# Mutating a nanobody against a TfoX family protein

The target is a TfoX family protein from Alphaproteobacteria.

Target sequence: MDRDHLADLFEPFGRVTIRRMFSGFGISADGVNFALVIQDAIYLRADAATIAKFEAEGSRPFSYTTRLRTVTVASYWRLPDRLLDEPDEFAMWSRAALAAAERAALEKARKPSSKPRVAKATTPKLKPRQRRA

Starting nanobody, numbered sequentially along its chain: DVQLQESGGGSVQAGGSLTLSCTASGLTFEHNFMGWYRQAPGKERELIATIRFDGKPYYKDSVQGRFIITRDNTGDNTKSTVTLQMNRLKPEDTAVYYCNTFDLDTSYETWGQGTRVTVSS

All structures and binding outcomes here are computed predictions, not measurements.

## F102Q

Our model estimates that F102Q sharply diminishes binding relative to the starting design, our first reference. In the binder's CDR3, F102 rests against target M21, N33 and L36. Glutamine yields no reliable pose, suggesting that this largely hydrophobic patch needs a ring.

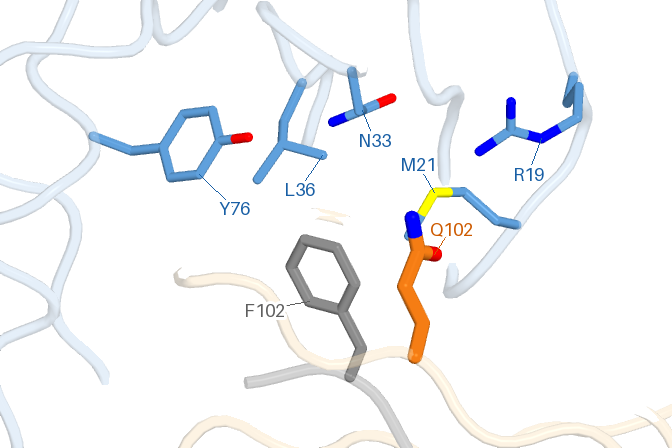
F102Q, with the old side chain gray, the new one orange, and target residues including M21, N33 and L36 blue. Throughout, dashed lines are the polar contacts of just the one model drawn; only those that persist from model to model count as bonds in the text.

## D105A

Introduce D105A and you get a predicted decline in binding. Binder D105 makes a backbone hydrogen bond to target R45, whereas alanine only grazes target S75. The binder shifts and loses contacts with target T72, V73 and T66, so even a backbone contact may depend on how its side chain positions the loop.

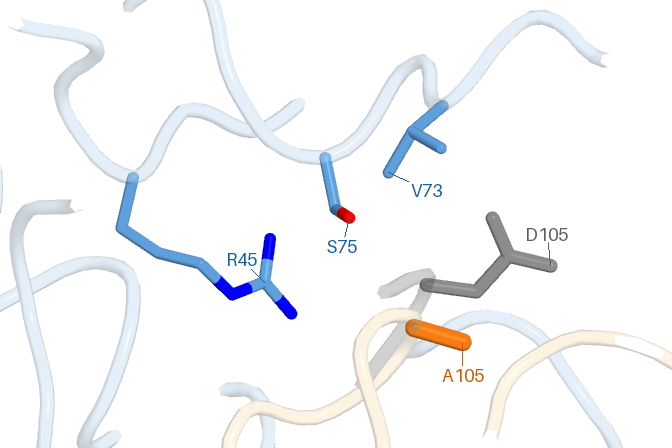
D105A beside target R45, V73 and S75.

## F33W/F53D/F102Y/D105L

Were the binder to take on F33W/F53D/F102Y/D105L, the expected result would be improved binding. In CDR1, the larger W33 keeps target F22, reaches F62 and Y64, and hydrogen-bonds to the latter. In CDR2, D53 also bonds to target Y64, which F53 only brushed.

Binder Y102 keeps a ring against target M21, trades L36 for F22, and adds hydrogen bonds to N33 and Y76. Binder L105 preserves the backbone bond to target R45. Combining aromatic packing with polar bonds plausibly helps, though no single mutation can be credited. This variant becomes the reference.

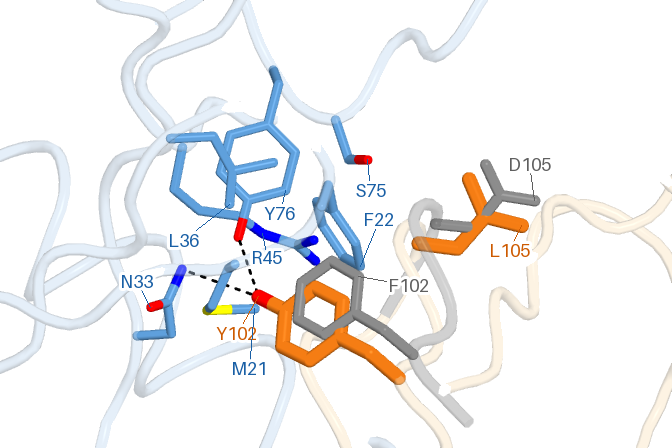
F102Y/D105L among target M21, F22, N33, R45 and Y76.

## M34V/D53F/L105A/S107A

The model estimates that M34V/D53F/L105A/S107A greatly weakens binding. Binder F53 and A107 cannot make their predecessors' side-chain hydrogen bonds to target Y64 and Y76, and binder W33 slips off target F62 and Y64. These losses may outweigh A105's added backbone bond to target S75. Binder position 34 has no lasting contact either way.

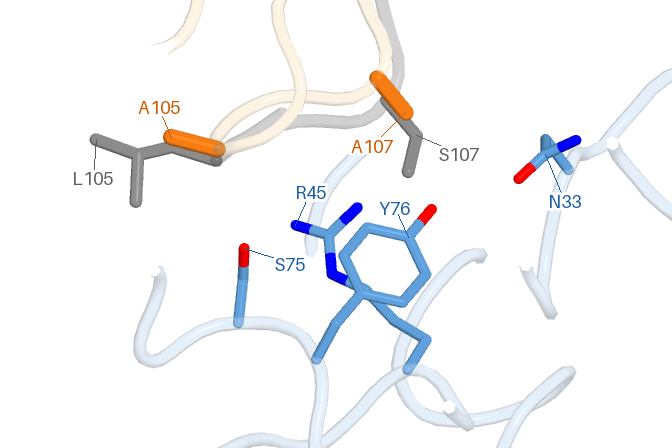
L105A/S107A near target R45, S75 and Y76.

## E30S/W33F/D53F/Y102F

Introduce E30S/W33F/D53F/Y102F and predicted binding falls steeply. Binder position 30 exchanges a salt bridge with target R69 for a backbone bond to target Y64. The three restored phenylalanines still pack but cannot hydrogen-bond to target Y64, N33 or Y76, which suggests those polar groups matter.

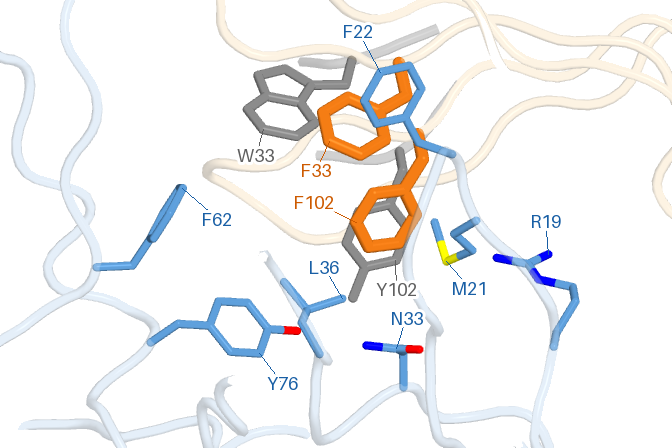
Y102F/W33F with target M21, F22, N33, F62 and Y76.

## E109A

Were the binder to take on E109A, the predicted loss of binding would be large. Alanine removes the salt bridge between binder E109 and target R19, and no dependable pose remains. As the only mutation, it points to that charge pair as an anchor.

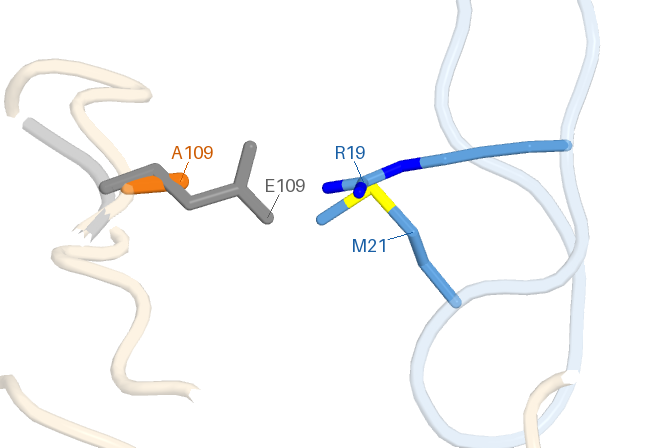
E109A overlaid on the reference pose, near target R19 and M21.

## T106V

Our model estimates that T106V strongly diminishes binding. Binder T106 only skims target R45 and A104, and valine, with a methyl replacing the hydroxyl, skims R45 alone. The pose shifts, and binder Y37 even gains a hydrogen bond to target R19. These contacts do not explain the loss.

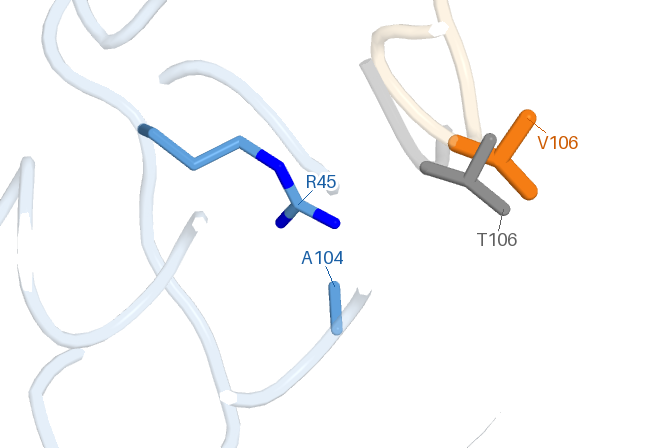
T106V beside target R45 and A104.

## E30D/T50I/Y102F/T106M

Introduce E30D/T50I/Y102F/T106M and you get a severe decline in computed binding. The mutations shorten the acid paired with target R69, enlarge the side chain against target F22, remove the hydroxyl bonded to target N33 and Y76, and add bulk near target R45. With no credible pose, the cause remains unclear.

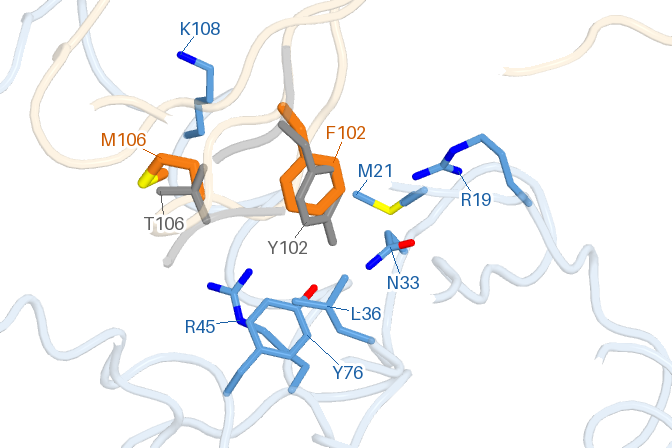
Y102F/T106M with target M21, N33, R45, Y76 and K108.

## R52K/Y58H/Y102N/T106Y

Were the binder to adopt R52K/Y58H/Y102N/T106Y, modelled binding would be far weaker. In the reference, binder R52 contacts target Y64 and T65, while binder Y58 and Y102 both lie against target F22. The variant has no reliable pose. Losing the ring at 102 is one suspect, given F102Q.

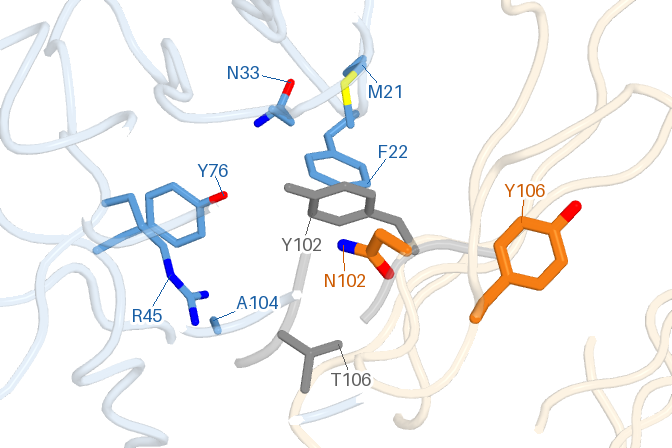
T106Y/Y102N overlaid on the reference pose, near target M21, F22, R45 and A104.

## S107N

Our model estimates that S107N boosts binding. Binder S107 hydrogen-bonds only to target Y76. Asparagine keeps that bond, adds one to the backbone of target N33, and nestles against target N33 and R45. Its longer amide, both donor and acceptor, seems to span this polar site better. S107N is carried into the new reference.

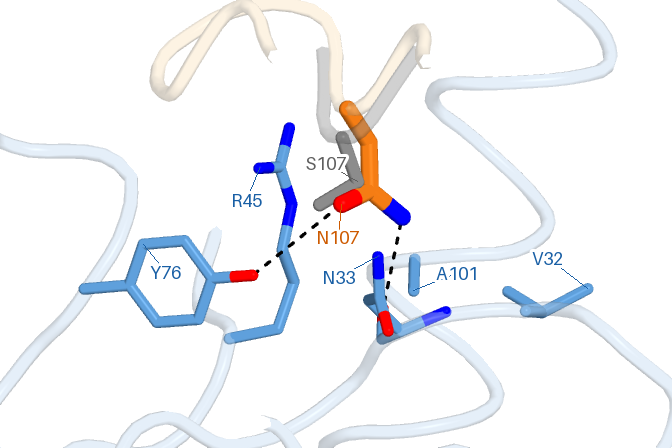
S107N among target N33, R45 and Y76.

## T50S/R52K/Y102N/N107I

Introduce T50S/R52K/Y102N/N107I and predicted binding drops sharply, leaving no trustworthy pose. Isoleucine cannot reproduce the amide's bonds to target N33 and Y76, and the smaller binder residues at 50 and 102 offer target F22 less surface. These changes, or lysine's altered fit against target Y64, could each contribute.

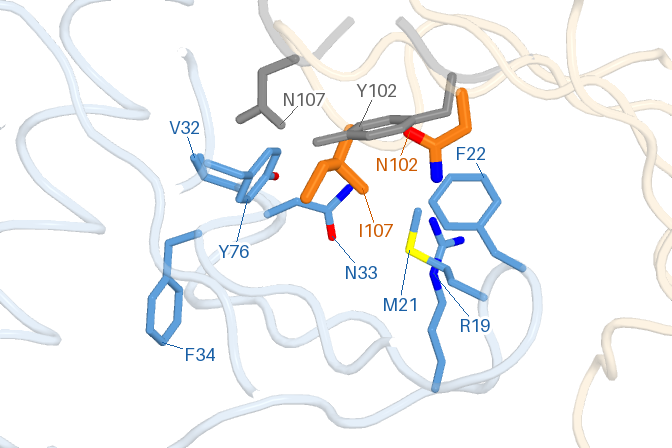
N107I/Y102N overlaid on the reference pose, near target M21, F22, N33 and Y76.

## R52L/D54H

Were the binder to take on R52L/D54H, the expected result would be a major loss of binding. Leucine still touches target Y64 but loses arginine's hydrogen bond to the target T65 backbone, and histidine meets target R67 instead of T66. Binder W33 also leaves target F62 and Y64, which new contacts elsewhere apparently cannot offset.

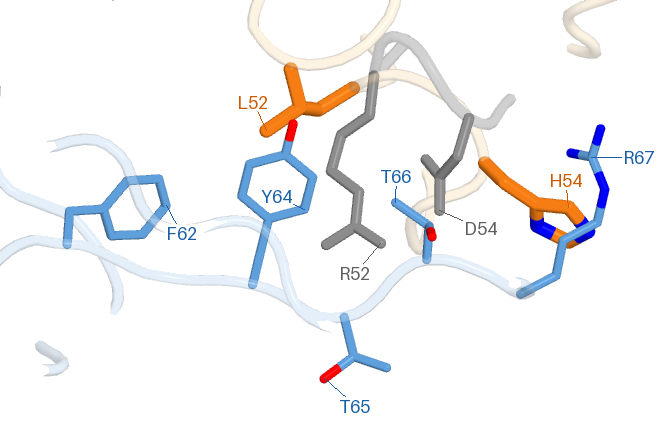
R52L/D54H along target Y64, T65, T66 and R67.

## T50R/R52S/D53N/N107K

The model estimates that T50R/R52S/D53N/N107K greatly reduces binding. The old residues engage target F22, Y64, T65 and the polar site around N33, whereas the variant finds no convincing pose. Arginine may crowd target F22, and lysine may be repelled by target R45, but neither is tested alone.

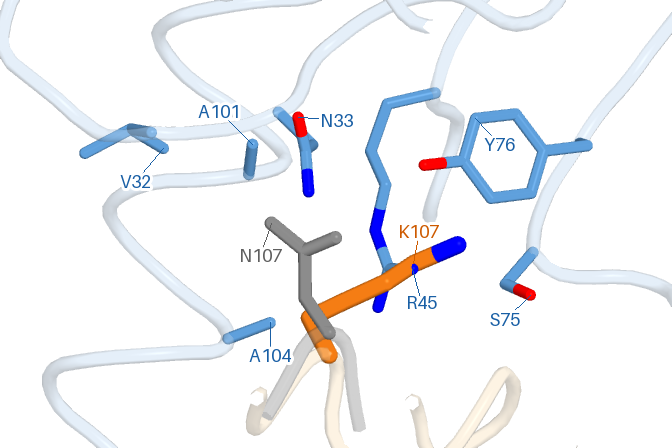
N107K overlaid on the reference pose, near target N33, R45 and Y76.

## Y102F/N107K

Introduce Y102F/N107K and you get a large predicted decline in binding. Binder Y102 and N107 both hydrogen-bond to target Y76, and this variant removes both bonding groups while placing a positive charge near target R45. That may be why it cannot be placed reliably.

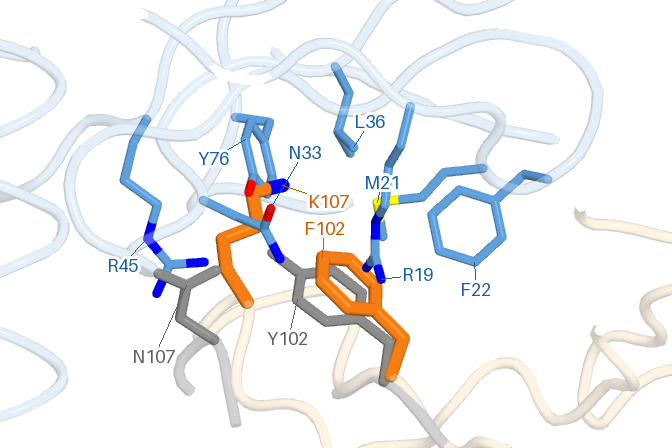
N107K/Y102F overlaid on the reference pose, near target M21, N33, R45 and Y76.

## E30H/E109P

Were the binder to acquire E30H/E109P, computed binding would be much weaker. The acids paired with target R69 and R19 both disappear, proline may distort CDR3, and no dependable pose emerges. E109A suggests that losing the R19 pair could suffice.

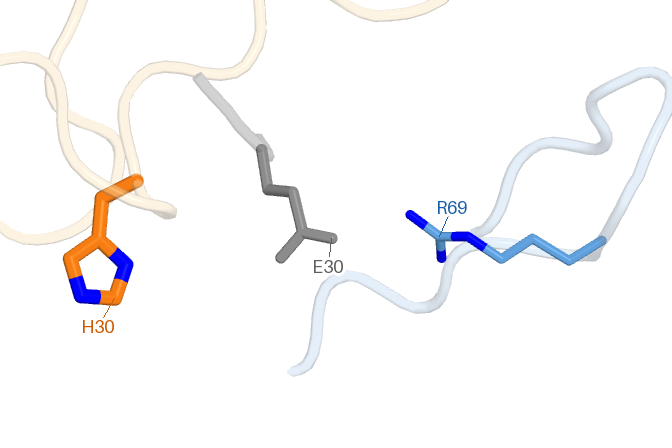
E30H overlaid on the reference pose, beside target R69.

## R52F

Our model estimates that R52F diminishes binding. Phenylalanine lies against target F62 and Y64 but forfeits the bond to the target T65 backbone. Binder W33 loses those same two aromatic partners, so the new ring may simply compete with it.

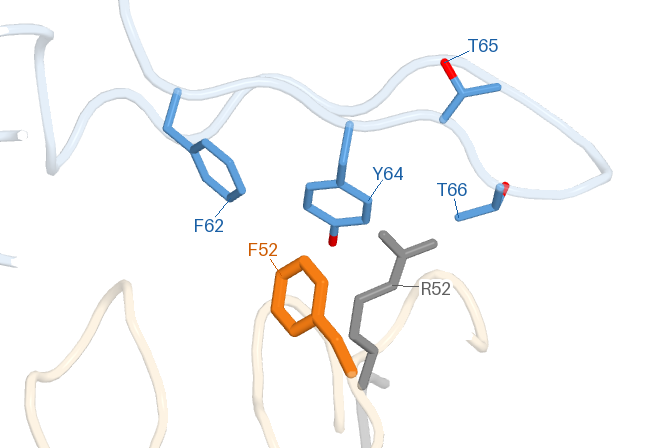
R52F with target F62, Y64 and T65.

## F29S/D53E

Introduce F29S/D53E and you get a predicted improvement in binding. The longer binder E53 keeps aspartate's hydrogen bond and packing with target Y64, while binder position 29 has no stable contact before or after. As the pose shifts, binder W33 loses target Y64 and binder L47 loses target F22. The contacts do not explain the gain, and neither mutation is isolated. Both enter the reference.

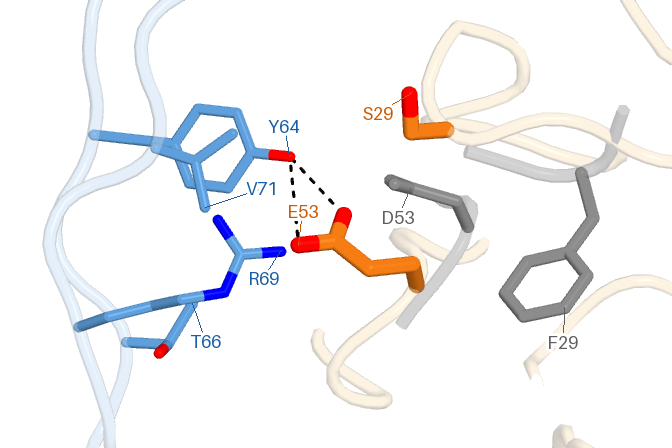
D53E/F29S with target Y64, T66, R69 and V71.

## The final design

The best design carries F29S/F33W/F53E/F102Y/D105L/S107N. It has a confidently modelled interface and is predicted to bind far better than the starting nanobody.

Final sequence: DVQLQESGGGSVQAGGSLTLSCTASGLTSEHNWMGWYRQAPGKERELIATIREDGKPYYKDSVQGRFIITRDNTGDNTKSTVTLQMNRLKPEDTAVYYCNTYDLLTNYETWGQGTRVTVSS

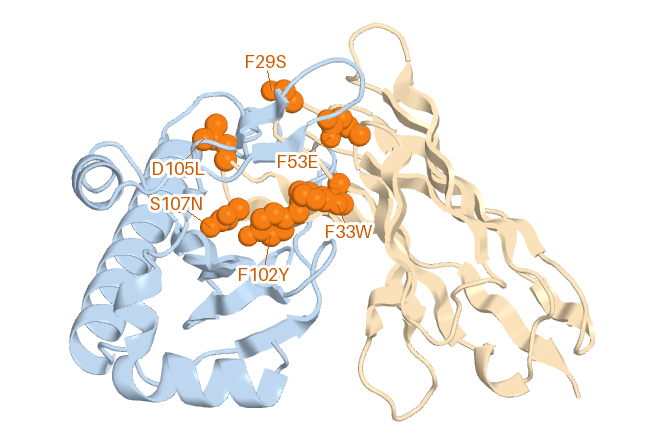
The final complex, with the target pale blue, the binder pale orange, and side chains that differ from the start as orange spheres.

## What this target wants from a binder

The predictions favor aromatic packing around target M21, F22 and F62, supplied by binder W33 and Y102 and supported by L47, T50 and L104. Beside target Y64, they favor arginine at binder position 52 and an acid at 53, although the acid is only tested alongside other mutations.

In CDR3, they favor glutamate at 109 to pair with target R19, asparagine at 107 to link target N33, R45 and Y76, and a backbone at 104 and 105 placed to bond with target R45.

They disfavor non-aromatic residues at binder position 102, removing the charge at 109, hydrophobic replacements at 52, and replacing T106, despite its light contacts. Alanine, isoleucine and lysine at 107 also look best avoided, though each appears only in combination.